# Reshaping a minibinder against a PadR family regulator

The target, a PadR family transcriptional regulator from the Terrabacteria group: MTEQANILMNLKQEMNRGTLVLAVLCQLDEPRYGYALIERCQEVGLDVDQNTLYPLLRRLEKQGLCESIWQVEANRPRHYYKISSLGIEVRRTLIQDYKQLERALHELIKTQSP

The starting minibinder, 86 residues long: SKKREKLIRKIVRIFKAQLKALEKALKNGEVSEEMLKRIEGIIANLEKLIKSFEEGGVLGSLRDEVKDALHYAYDILQEYKERRAQ

This is the structural model for those sequences.
């Protein structure tokens, strides 16, 4: 892997890191298990794996932004996540902040030569 | 101890890699009884590991890492069951 390709990969990761919280919260109006969230993110072009997603879900739960729902199936727990009331409020703010960020970046990008 | 924690993290990485391989096999349409036994074995080992923390007092980020791996394993078991039912 070239030094330029490695630099670009790291910069893309920095650019995308801030959107994953919003992407997850937007999927949790109904109970979802973690792998379903990975699949949906990948379907829409967000490259996320289990090493990123499961720690994120644990942090969101600790912050009170989502809630755990446990069911027992065939003597094994099945763990779903659902957005909390606080999570809905935070998501609403994050959506508006994202839209403002998009507009700001668009202004700067359009001043560049195509 | 620090040596024990390093060993446990290595074991968890191995289990996560095995789960990833099983995930890929499921996506390729493989649904065998041998896969079920492998998934259940990984779950059983991760559950035993978490129980040893409750008895032995290891807490913090290592316990969280094992829990994350266990939740991934439960989800892979669920994917297996859904694909087998198709």
């Amino acid at each position: 892997m070239t030094e330029q390709a490695n630099i670009l990969m790291n910069l893309k990761q920095e650019m995308n890191r801030g959107t994953l919280v919003l992407a997850v919260l937007c999927q949790l109006d109904e109970p979802r298990y973690g792998y379903a969230l990975i699949e949906r993110c990948q379907e829409v072009g967000l490259d996320v794996d289990q090493n990123t997603l499961y720690p994120l879900l644990r942090r969101l739960e600790k912050q009170g932004l989502c809630e755990s729902i446990w069911q027992v199936e065939a003597n094994r727990p099945r763990h779903y996540y659902k957005i909390s009331s606080l999570g809905i409020e935070v998501r609403r703010t994050l959506i508006q902040d994202y839209k403002q960020l998009e507009r700001a970046l668009h202004e700067l990008i359009k001043t560049q030569s195509p | 101890s620090k040596k024990r924690e390093k060993l446990i993290r290595k074991i968890v990485r191995i289990f996560k890699a095995q789960l990833k391989a099983l995930e890929k096999a499921l996506k390729n349409g493989e649904v065998s009884e041998e896969m079920l036994k492998r998934i259940e074995g990984i779950i059983a080992n991760l559950e035993k590991l978490i129980k040893s923390f409750e008895e032995g007092g290891v807490l913090g980020s290592l316990r969280d890492e094992v829990k994350d791996a266990l939740h991934y394993a439960y989800d892979i078991l669920q994917e297996y069951k859904e694909r087998r039912a198709q």

The binder lays its third helix across a tyrosine-rich patch formed by target Y33, Y35 and Y54, with target E39, R58 and R78 supplying charges around it. Its first helix reaches target N51 and Y35. All structures and binding effects here are computed predictions, and none has been measured.

## E23→M and E79→R

Binder E23 hydrogen-bonds to and rests against target Y35. Binder E79 also leans on Y35, hydrogen-bonds to target Y33 and sits near the like-charged target E39. Replacing both is predicted to leave binding about the same, so the starting design remains the running best.

M23 keeps the packing and R79 forms a salt bridge with E39, but both hydrogen bonds disappear, as does binder I76's contact with Y35. Gains and losses may cancel.

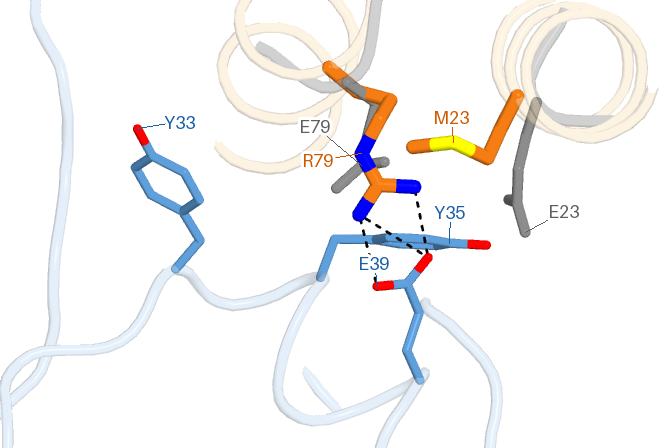
E23→M and E79→R, with old side chains in gray, new ones in orange and target Y33, Y35 and E39 in blue. Throughout, dashed lines are the polar contacts of just the one model drawn; only those that persist from model to model count as bonds in the text.

## R83→L

Binder R83, near the end of the third helix, only grazes target E39. Leucine here is predicted to weaken binding sharply, and is dropped.

The candidate has no reliable docked position. Losing a positive charge near E39 could matter, but so faint a contact hardly explains the result.

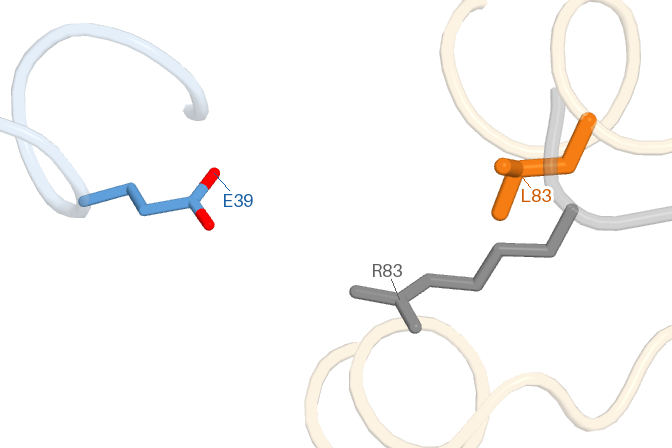
R83→L beside target E39.

## I76→F

Binder I76 packs against target Y35 from the third helix. Phenylalanine is predicted to diminish binding, so isoleucine stays.

F76 scarcely reaches Y35, although binder Y72 now meets that tyrosine. The rigid ring probably fits this space less well than an aliphatic side chain.

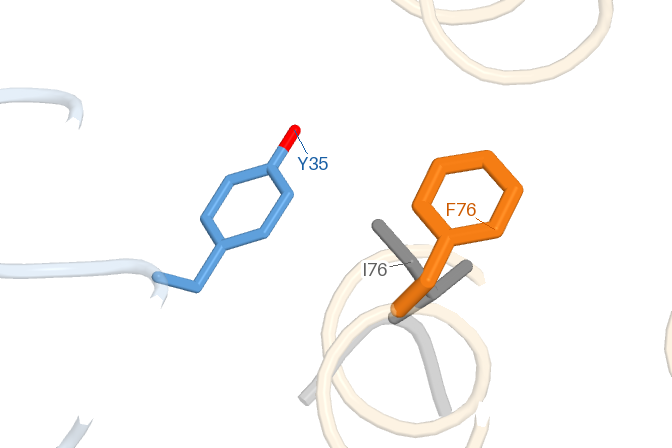
I76→F beside target Y35.

## E47→D and E79→D

Both replacements shorten a glutamate: binder E47, which brushes target R76 from the second helix, and binder E79, which contacts target Y33 and Y35. The pair is predicted to weaken binding greatly and is discarded.

No dependable pose emerges. Aspartate has less reach and favors helices less than glutamate, but neither position can be singled out.

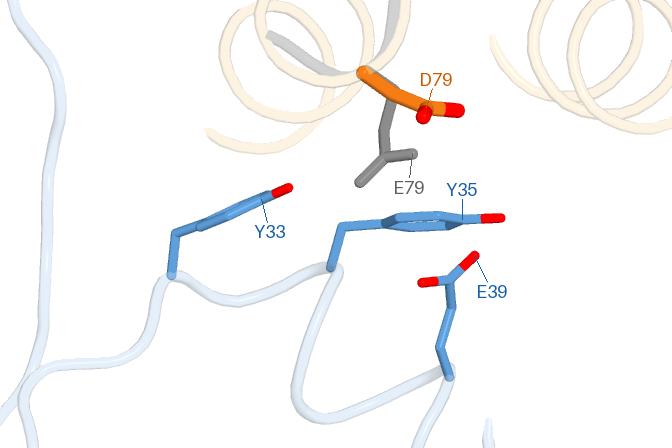
E79→D near target Y33, Y35 and E39, with the variant laid onto the earlier design's pose.

## D75→E

Binder D75 nestles among target Y33, Y35 and Y54, hydrogen-bonding to Y54 and to the backbone of target G34 and Y35. Adding one methylene is predicted to diminish binding severely, and aspartate is retained.

The binder docks differently, with E75 touching Y54, pairing with target R58 and hydrogen-bonding to target H79 and Y81. Backbone groups cannot easily move to accommodate a longer partner, so the original site probably needs aspartate's exact reach.

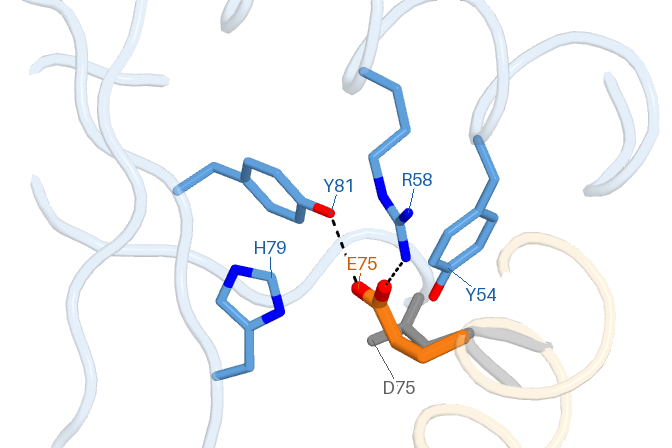
D75→E with target Y54, R58, H79 and Y81, the old binder laid onto the new pose.

## E79→A

This candidate removes the side chain with which binder E79 bonds to target Y33 and approaches target E39. Predicted binding is essentially unchanged, and the running best stands.

A79 still touches target Y35. Elsewhere, binder K27 bonds to target Q42 and binder L77 meets target R76. Relief from charge repulsion may offset the lost hydrogen bond.

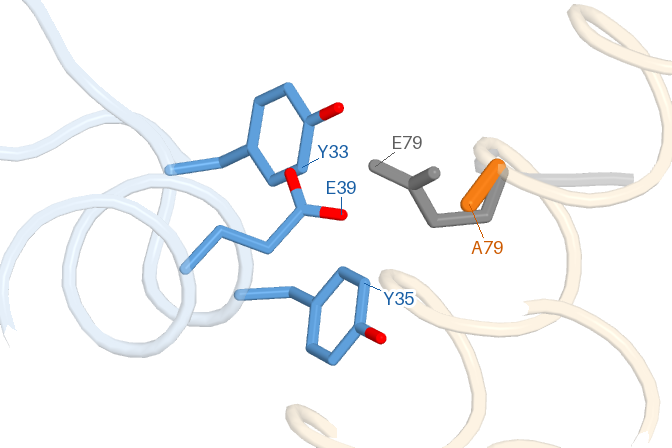
E79→A with target Y33, Y35 and E39.

## D68→L

Binder D68 lies against target Y54 and P55 and forms a salt bridge with target R58. Leucine, similar in shape but uncharged, is predicted to weaken binding drastically and is not kept.

The pose changes, carrying L68 over to target Y33, R76 and P77. An acid facing R58 may help hold the helix in register.

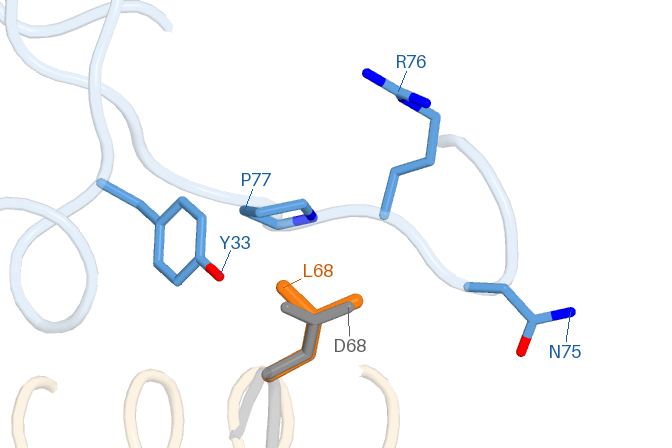
D68→L with target Y33, N75, R76 and P77, the old binder laid onto the new pose.

## I76→L

Here binder I76, resting on target Y35, gives way to its isomer. The replacement is predicted to strengthen binding, and this candidate becomes the running best.

L76 keeps the contact, and binder Y72 joins it on Y35. Binder K27 also bonds to target Q42, while binder E47 forms a salt bridge with target R76. Leucine branches farther from the backbone and suits helices better, which may let the surrounding surface settle more snugly.

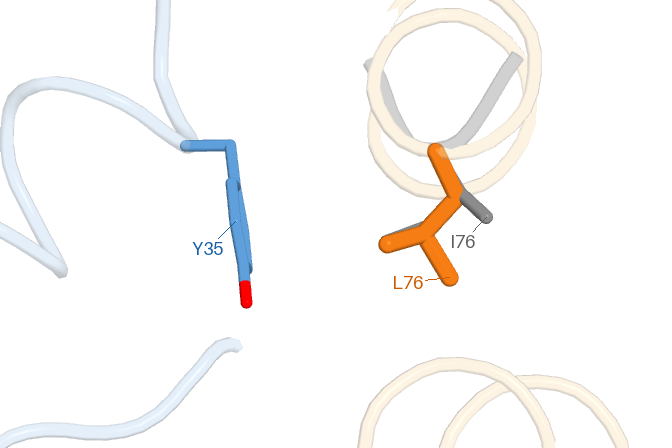
I76→L against target Y35.

## L76→G

Glycine strips away the side chain that binder L76 presses against target Y35. Binding is predicted to weaken markedly, so leucine carries forward.

G76 makes only glancing contact. Binder E23 loses Y35 and binder E47 loses target R76, despite new contacts elsewhere, including one between binder E40 and R76. Glycine likely leaves a gap and loosens the helix.

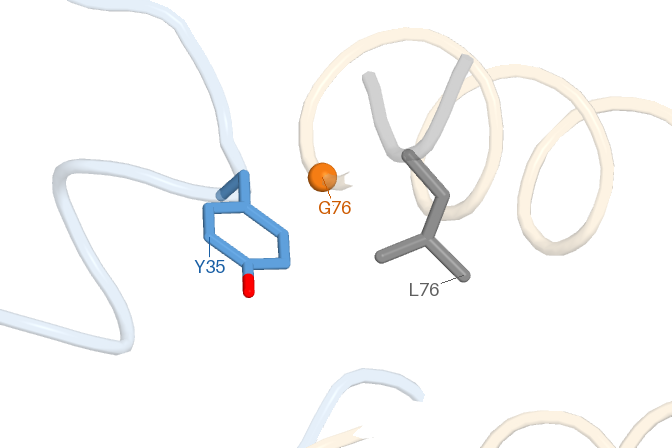
L76→G beside target Y35.

## K81→I and E82→Q

In the running best, binder K81 skims target A74 and binder E82 forms a salt bridge with target R78. Together, these replacements are predicted to diminish binding, and both are left behind.

I81 packs against target R76, while Q82 merely brushes target Y33. Binder I43 and E47 lose R76 as binder E40 picks it up, and binder Y72 leaves target Y35. Either the lost charge pair or the rearrangement around R76 could be responsible.

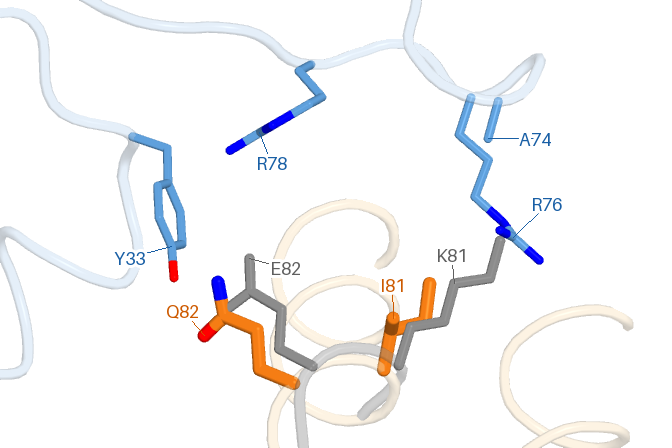
K81→I and E82→Q with target Y33, A74, R76 and R78.

## D64→N

Binder D64 both touches target R58 and pairs with its charge. The neutral amide makes no appreciable difference to predicted binding, and the running best keeps aspartate.

N64 preserves the packing without the salt bridge. That bridge seems dispensable, perhaps because binder D68 still serves the same arginine.

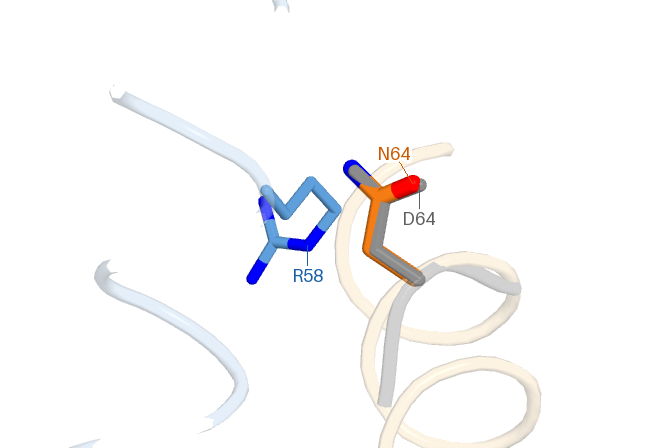
D64→N beside target R58.

## D75→K

This replacement reverses the charge of binder D75, the partner of target Y54 and the G34–Y35 backbone. Lysine is predicted to weaken binding profoundly and is rejected.

The binder shifts, and K75 finds no lasting partner. A long, positive side chain cannot accept hydrogen bonds from backbone amides, which again suggests a site suited to a short carboxylate.

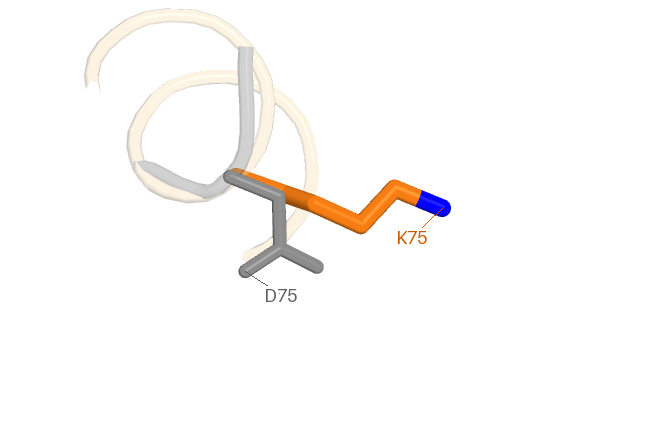
D75→K, with the old binder laid onto the new pose and no target residue close enough to draw.

## E40→R and E79→A

Binder E40 lightly touches target R76 from the second helix. Binder E79 contacts target Y33 and Y35 and, in this background, pairs with target R78. The combination is predicted to diminish binding, leaving the running best in place.

R40 makes no persistent contact, and A79 retains only Y35. Binder E82 bonds to Y33, but binder E23's hydrogen bond and Y72's packing on Y35 are lost. Repulsion between R40 and target R76 is plausible, since alanine was tolerated earlier, though E79 now has a salt bridge to lose.

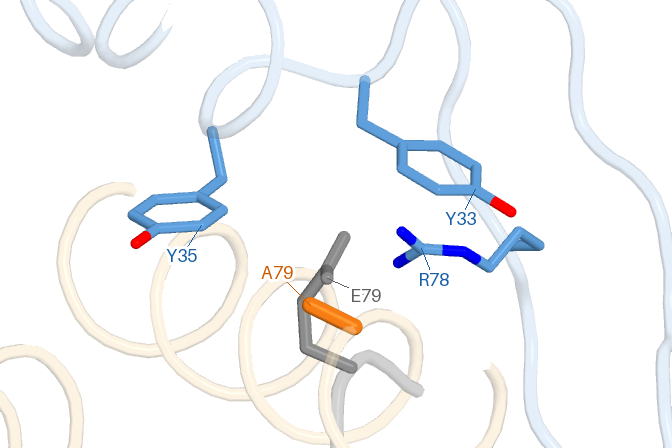
E79→A with target Y33, Y35 and R78.

## E47→N and Y72→M

Binder E47 forms a salt bridge with target R76, while binder Y72 spans target Y35, Q50 and Y54. A steep loss of binding is predicted, and neither replacement survives.

The model cannot place this candidate with confidence. It gives up both a charge pair and a broad aromatic surface, and their contributions cannot be separated.

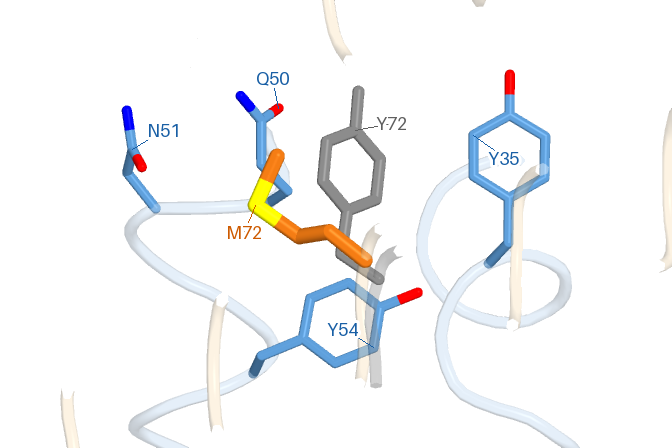
Y72→M near target Y35, Q50, N51 and Y54, with the variant laid onto the earlier design's pose.

## H71→Y and Q78→Y

Binder H71 sits against target Y54, W70 and H79, and binder Q78 lies along target R78. The two tyrosines are predicted to boost binding, making this candidate the running best.

Y71 keeps the same partners with a larger ring, and Y78 covers target Y33 as well as R78. Binder L77 gains target R76, while binder K27 releases target Q42. Broader packing against aromatic and arginine side chains probably helps, though neither tyrosine is tested alone.

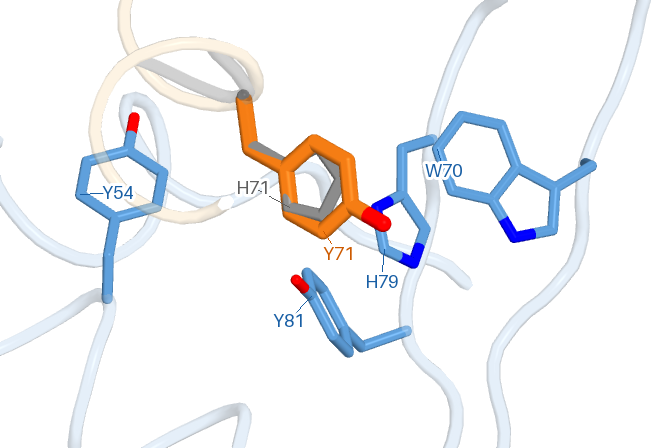
H71→Y with target Y54, W70, H79 and Y81.

## K67→E and D68→F

Binder K67 has no regular partner, whereas binder D68 touches target Y54 and P55 and pairs with target R58. With both replaced, predicted binding holds roughly level, so the running best is unchanged.

E67 takes over the salt bridge, and F68 packs against all three residues. Binder Y71 gains a hydrogen bond to R58, while binder D64 loses its packing on R58 and D75 its packing on Y54. The relocated acid may explain why phenylalanine is tolerated where leucine was not, although the ring itself could also help.

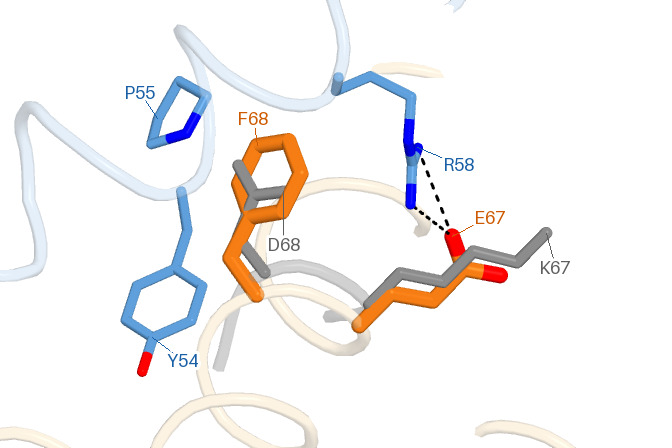
K67→E and D68→F with target Y54, P55 and R58.

## What this target wants

The best design overall carries H71→Y, I76→L and Q78→Y: SKKREKLIRKIVRIFKAQLKALEKALKNGEVSEEMLKRIEGIIANLEKLIKSFEEGGVLGSLRDEVKDALYYAYDLLYEYKERRAQ

Its interface is modelled with confidence, and it is predicted to bind far more strongly than the starting design.

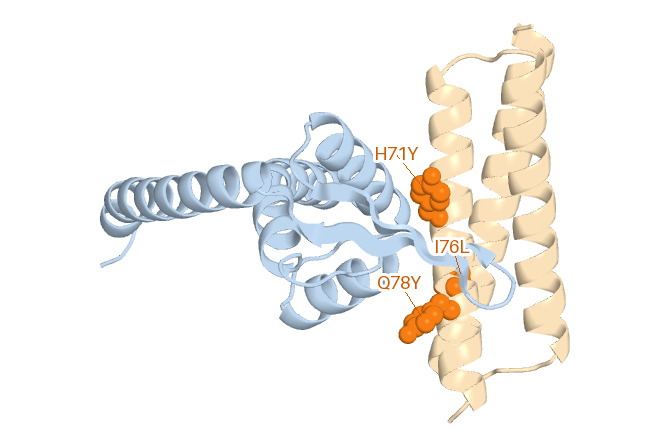
The final complex, with the target pale blue, the binder pale orange and side chains that differ from the start as orange spheres.

The predictions favor a third helix anchored by aspartate at binder position 75, bonded to target Y54 and the G34–Y35 backbone. Around it, they prefer leucine at 76 against target Y35, and tyrosines at 71 and 78, as a pair, against the target's aromatic residues and R78. Binder Y72 and E47 are worth keeping, though the evidence comes only from paired replacements.

At the edges, the models favor an acid at binder 68, or possibly 67, facing target R58, and arginine at 83, which pairs with target E39 in the final complex. Binder positions 64 and 79 appear more forgiving. They argue against glutamate or lysine at 75, phenylalanine or glycine at 76, and a lone leucine replacement at 68 or 83.